The target was the putative N-acetyltransferase YhbS from Parasphingopyxis.

Target sequence: MAIRPAEHADIRELAAIELSASELFRGTVMEFAMDDPPLDRATLERALLCSTLWVAEHEGECAGFLCATPLERLLYIDELAVASEYQGHGLGRALMETGIKEARGRFDRIALTTDRELAWNGPFYARLGFEEWPSPPAAITAELEEEIAHGFDAGRRCAMQLGLS

Starting minibinder: NRIVLFLLQQLFAVMTEEEQNKYADYLKEAYFQYKRGDDAGFFRTLEEIFEEDPEIYEKFDENV

All the structures and binding outcomes here were predicted by computer, and none was measured at the bench.

## Round 1: L46F

We began in the binder's third helix with L46F, where the leucine only grazed target W120. With L46F in place, the modelled binder appeared to match the parent sequence, meaning the best design so far. Phenylalanine found no lasting target contact, so its extra bulk probably added little, and leucine stayed.

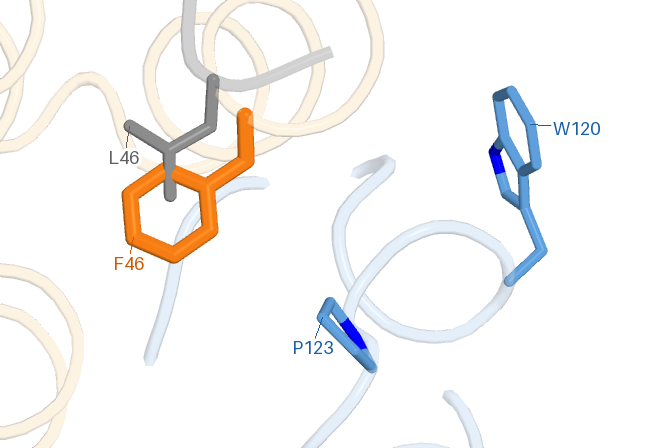
Binder L46F near target W120 and P123, with the old side chain gray, the new one orange and target residues blue. Here and below, any dashes link polar atoms that lie close in one sampled model; the description keeps to bonds found in a majority of the models.

## Round 2: F43M

A turn away, F43M replaced a ring that rested against target L118 and W120. Predicted binding held steady versus the parent sequence. Methionine kept L118 but lost W120, which binder E47 also released. That suggested the W120 contacts mattered little, but with no gain, F43 stayed.

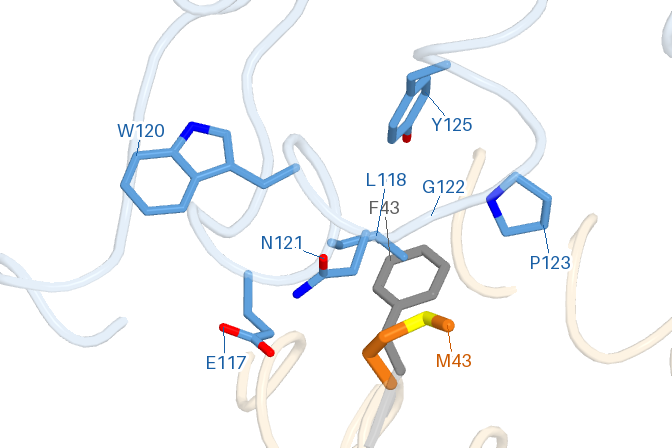
Binder F43M among target residues including L118, W120 and Y125.

## Round 3: K35S

In the second helix, K35S removed a salt bridge to target D36. The computed verdict was an equivalent binder, and lysine remained. Serine made no persistent contact, while binder Y31 settled against D36. Several binder residues already engaged that aspartate, which may have made this bridge dispensable.

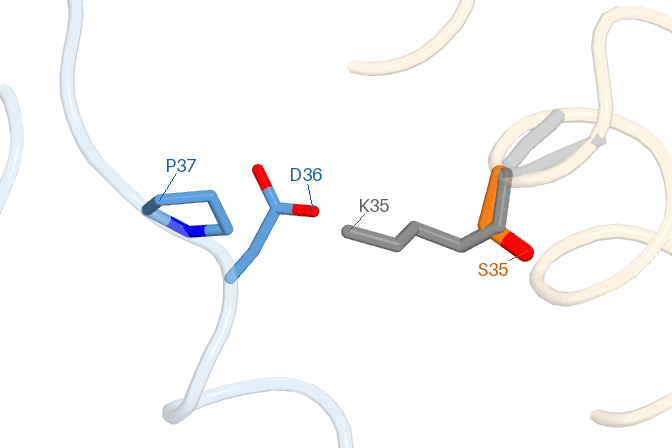
Binder K35S beside target D36 and P37.

## Round 4: F6K+Q10E

Next came F6K+Q10E in the first helix. Binder F6 lay against target L80, V82 and G92, while Q10 touched target Q87 and hydrogen-bonded to the G88 backbone. Versus the parent sequence, this variant was predicted to be the weaker binder, and it was dropped.

It could not be placed reliably on the target. Burying lysine's charge in a greasy patch was a plausible cause, but glutamate also lacked glutamine's hydrogen-bond donor, so we could not blame either alone.

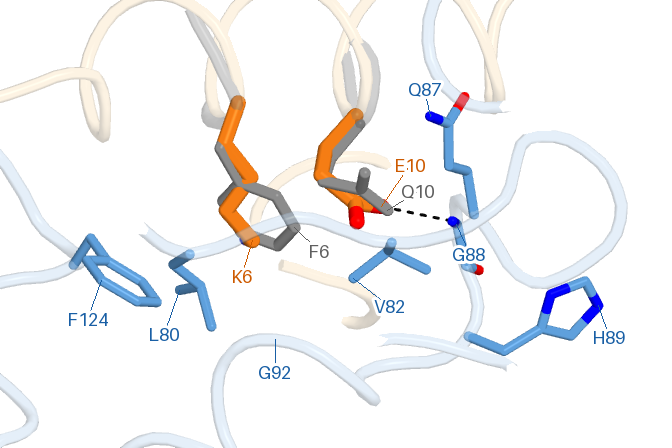
Binder F6K+Q10E with target residues including L80, V82, Q87, G88 and G92.

## Round 5: N21D+G41L

N21D+G41L changed the second and third helices, where N21 skimmed target V29 and G41 skimmed target R156. With both in place, the modelled binder appeared level with the parent sequence, so neither was kept.

Aspartate still just brushed V29, and leucine found no regular partner. Binder E47 lost target W120, and binder R44 no longer sat near the like charge of R156. Both substituted positions seemed peripheral.

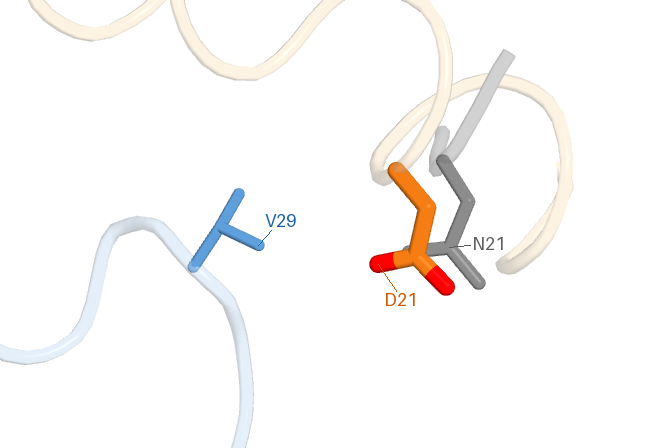
Binder N21D beside target V29.

## Round 6: L5Y

Back in the first helix, L5Y replaced a leucine that scarcely reached target D36. Predicted binding improved over the parent sequence, and L5Y was carried forward.

Tyrosine lay against target F25 and D36 and hydrogen-bonded to the A33 backbone. Elsewhere, the backbone of binder G37 gained a hydrogen bond to target R157. Tyrosine probably suited this mixed surface by offering both a ring for the aromatic neighbour and a hydroxyl for the backbone.

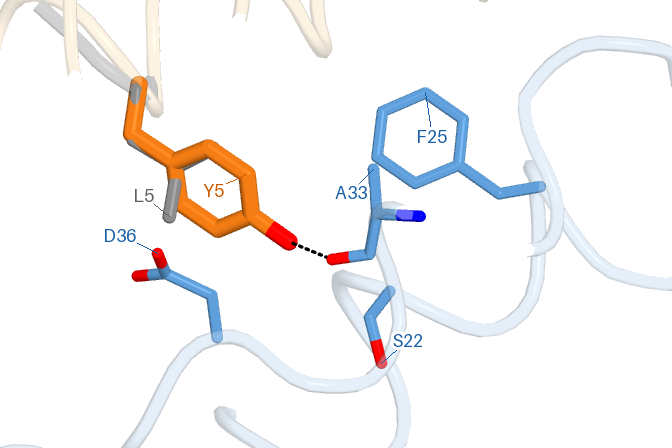
Binder L5Y with target S22, F25, A33 and D36.

## Round 7: A40W

A40W put a large ring early in the third helix, where alanine touched target D115 and E117. The predicted verdict on this variant was an equivalent binder, so alanine stayed.

Tryptophan kept those neighbours and added target L118 and R156, while binder R44 lost its proximity to R156. Perhaps covering charged groups cost as much as the added packing returned.

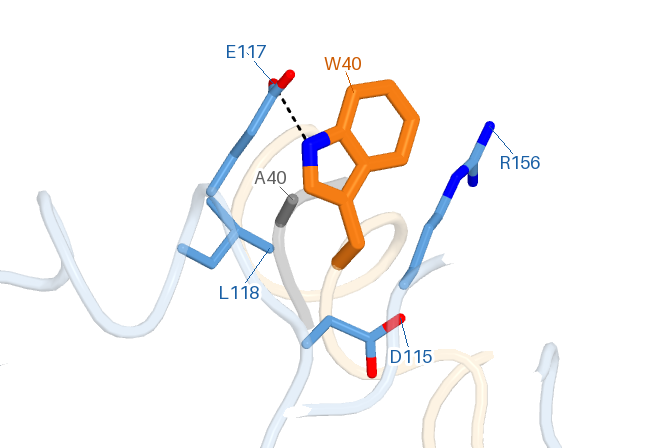
Binder A40W with target D115, E117, L118 and R156.

## Round 8: F6V+L7I

F6V+L7I altered neighbours in the first helix: F6 nestled among target L80, A81, V82 and G92, and L7 met target F124. Versus the parent sequence, the variant was predicted to bind far more weakly, and it was discarded.

No trustworthy bound arrangement emerged. Valine may have underfilled the ring's space, and both new residues branched near the backbone, which tends to disfavor helices. Staying hydrophobic was apparently insufficient.

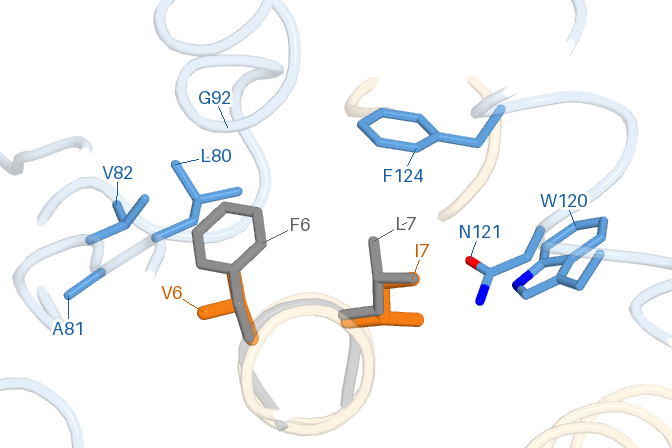
Binder F6V+L7I with target residues including L80, A81, V82, G92 and F124.

## Round 9: R44Y

R44Y replaced a third-helix arginine that formed a salt bridge with target E117 but sat near the positive target R156. With R44Y in place, the modelled binder appeared to equal the parent sequence, which was retained.

Tyrosine hydrogen-bonded to the E117 backbone and touched target A119. Those contacts and the relief of repulsion may have balanced the lost bridge.

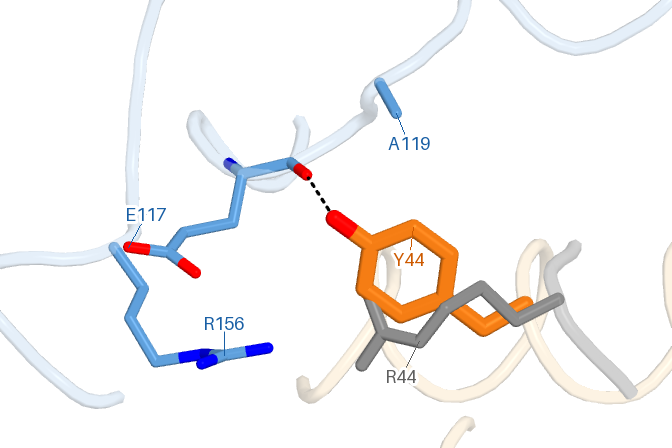
Binder R44Y with target E117, A119 and R156.

## Round 10: Q9R+A40W

Q9R+A40W revisited the alanine beside target D115 and E117, and also changed a first-helix glutamine lying along target A21, L24 and F25. Computed binding held steady versus the parent sequence, and neither substitution advanced.

Arginine kept glutamine's neighbours, perhaps because its hydrocarbon stem served equally well, and tryptophan added target R156. Binder R2 picked up target L39, while binder G37 lost its bond to target R157.

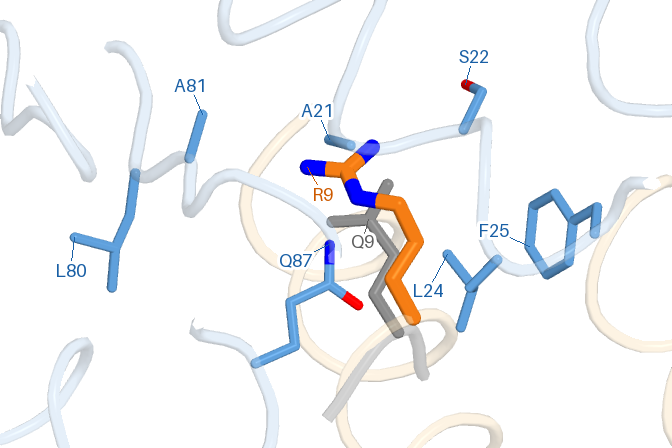
Binder Q9R with target residues including A21, L24 and F25.

## Round 11: V4L

V4L lengthened a first-helix side chain in glancing contact with target Y125. The computed verdict was a greatly improved binder, and V4L joined the parent sequence.

Yet leucine also only grazed Y125. Binder R2 gained contact with target P38, and binder N1 lost its hydrogen bond to the target T113 backbone. These contacts did not explain so large a gain; leucine may have stabilized the helix or the binder's own core.

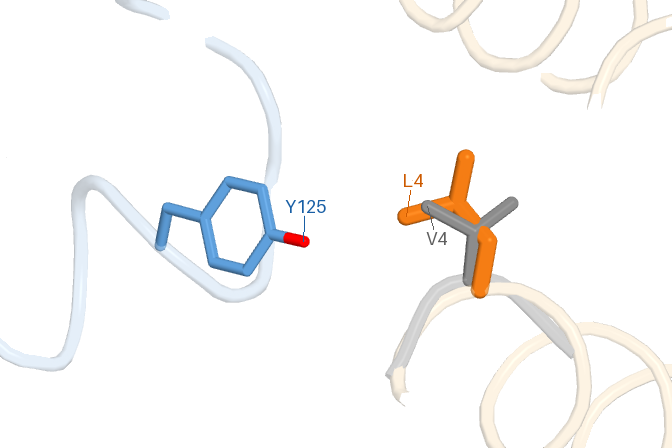
Binder V4L beside target Y125.

## Round 12: N1S+L46F

N1S+L46F changed the binder's first residue, then resting against target D78, and the third-helix leucine, by now without a lasting target contact. Versus the parent sequence, this variant was predicted to be the stronger binder, and both substitutions were kept.

Serine hydrogen-bonded to the backbone of target I77, while F46 remained unengaged. Binder R2 gained target L39 and binder F6 gained target F124, though binder D38 lost its salt bridge to target R156. A small polar residue fitting against the strand was the likelier explanation, since L46F alone had been neutral earlier, but N1S was never tried alone.

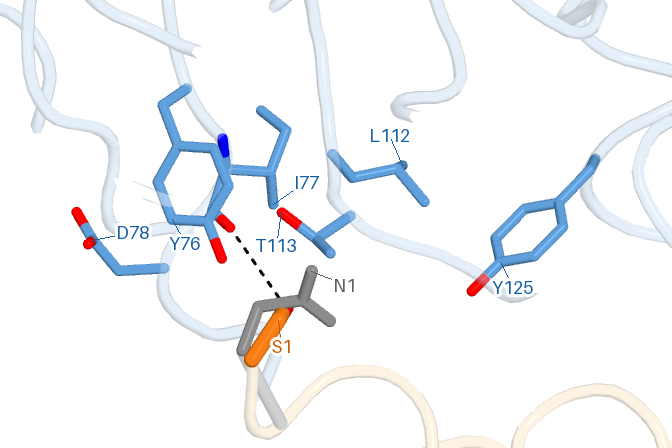
Binder N1S with target residues including I77, D78 and T113.

## Round 13: F60R

In the fourth helix, F60R replaced a ring leaning on target P123. With F60R in place, the modelled binder appeared to underperform the parent sequence, so phenylalanine stayed.

Arginine found no stable partner, and binder I3 and F6 lost target Y125 and F124, respectively. The ring had probably helped seat the binder against this nonpolar stretch of target helix.

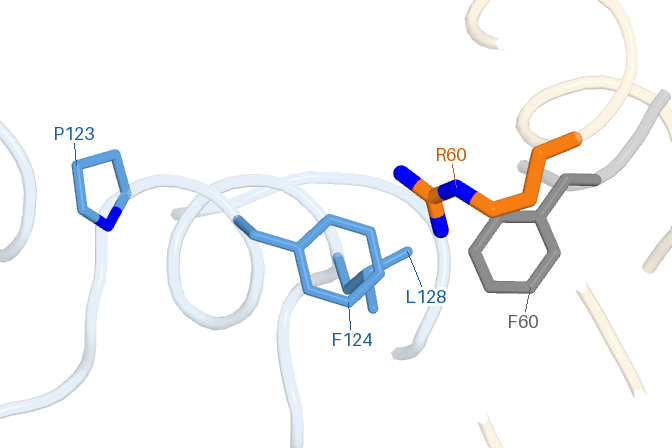
Binder F60R with target P123, F124 and L128.

## Round 14: R2K+L7F

Then came R2K+L7F. In the binder's opening loop, R2 formed salt bridges with target E18, D36 and E79, hydrogen-bonded to the P37 and D78 backbones, and touched P38 and L39. Binder L7 met target F124. Predicted binding deteriorated versus the parent sequence, and the pair was dropped.

Lysine preserved the bridges and hydrogen bonds but lost P38 and L39, while F7 left F124 and merely brushed target Y125. Binder I3, F6 and F43 also lost contact with that aromatic pair, despite polar gains elsewhere. Shape seemed to matter beyond charge, although either substitution could have been responsible.

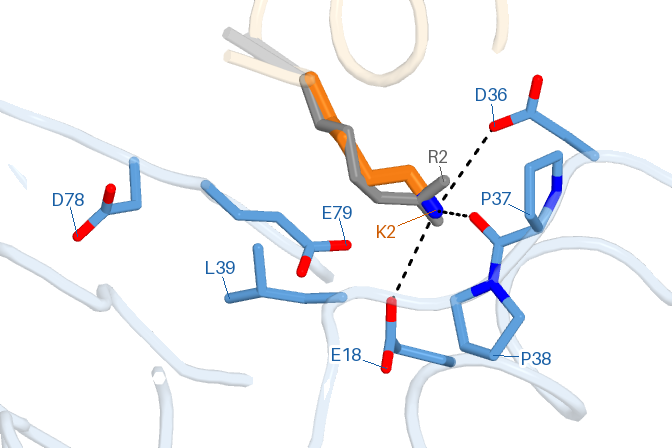
Binder R2K with target residues including E18, D36, P38, L39 and E79.

## Round 15: V14I+Y57R

V14I+Y57R changed a first-helix valine with no regular target partner and a fourth-helix tyrosine resting on target P123. The predicted verdict was a severely impaired binder, and neither substitution was kept.

Isoleucine reached target G88, but arginine lost P123. Binder R2, F6 and F43 lost target L39, F124 and Y125, respectively, though binder I3 gained F124. The resemblance to F60R pointed toward the missing ring, without clearing V14I.

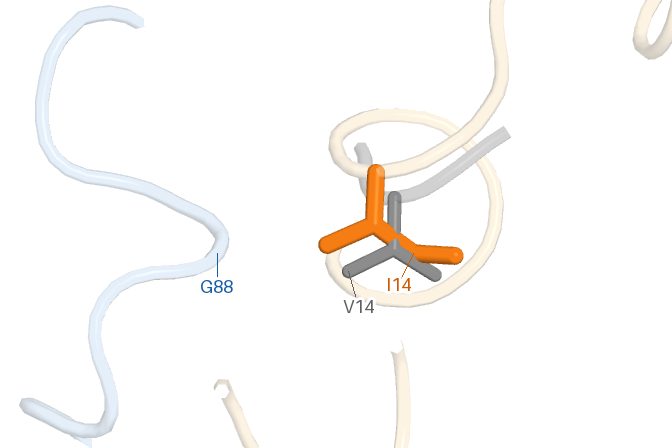
Binder V14I beside target G88.

## Round 16: S1M+D61E

S1M+D61E altered both ends of the binder. S1 hydrogen-bonded to the target I77 backbone, while D61, in the fourth helix, formed a salt bridge with target R127 and bonded through its backbone to target R93. Versus the parent sequence, this variant was predicted to be much the weaker binder, and it was rejected.

Glutamate kept both interactions, whereas methionine traded the I77 bond for contact with target L112. Binder R2 lost its backbone pairing with target D78, and binder F6 and F43 lost target F124 and Y125, despite polar gains elsewhere. Methionine may have pried the opening loop off the strand, though its effect was not isolated.

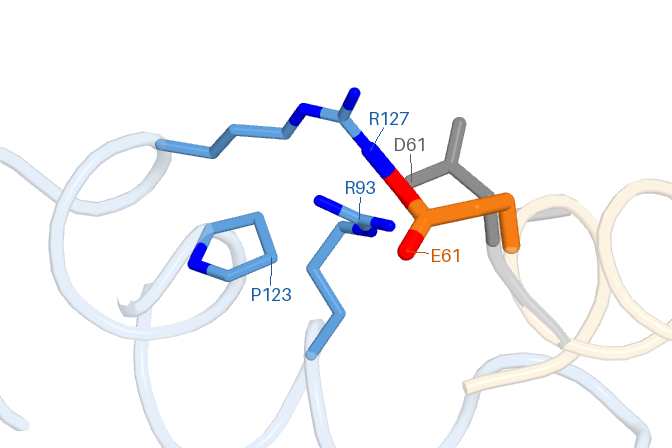
Binder D61E with target R93, P123 and R127.

## What the predictions favored

The best design came from round 12 and carried N1S+V4L+L5Y+L46F. It was predicted to bind far better than the start, with a confidently modelled interface.

Final sequence: SRILYFLLQQLFAVMTEEEQNKYADYLKEAYFQYKRGDDAGFFRTFEEIFEEDPEIYEKFDENV

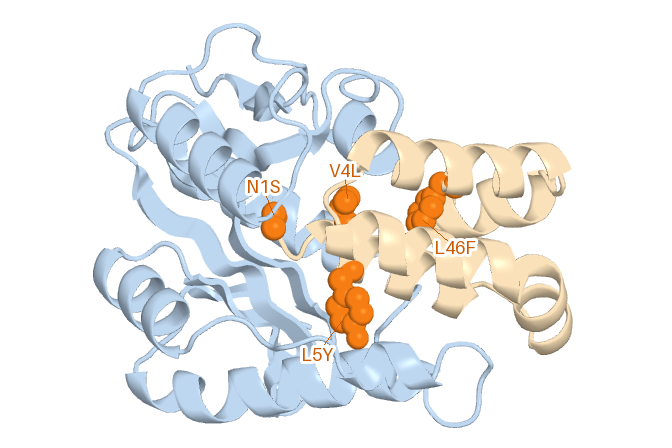
The whole final complex, with the target pale blue, the binder pale orange and the side chains of N1S+V4L+L5Y+L46F as orange spheres.

So what did this target want? The predictions favored a closely fitted start to the binder: probably a small hydrogen-bonding residue at position 1, arginine at 2 among target E18, D36 and E79, leucine at 4, and tyrosine at 5 reaching target F25 and A33. They also favored keeping binder F6 and L7 against the nonpolar surface around target L80, V82 and F124, and aromatic rings at binder 57 and 60 against target P123.

Binder positions 9, 21, 35, 40, 41, 43, 44 and 46 tolerated the substitutions tried, and extra contacts alone did not ensure better predicted binding. The changes to avoid appeared to be putting charge on the nonpolar patches, reshaping the F6 and L7 pair, and crowding position 1, bearing in mind that much of that evidence came from paired substitutions.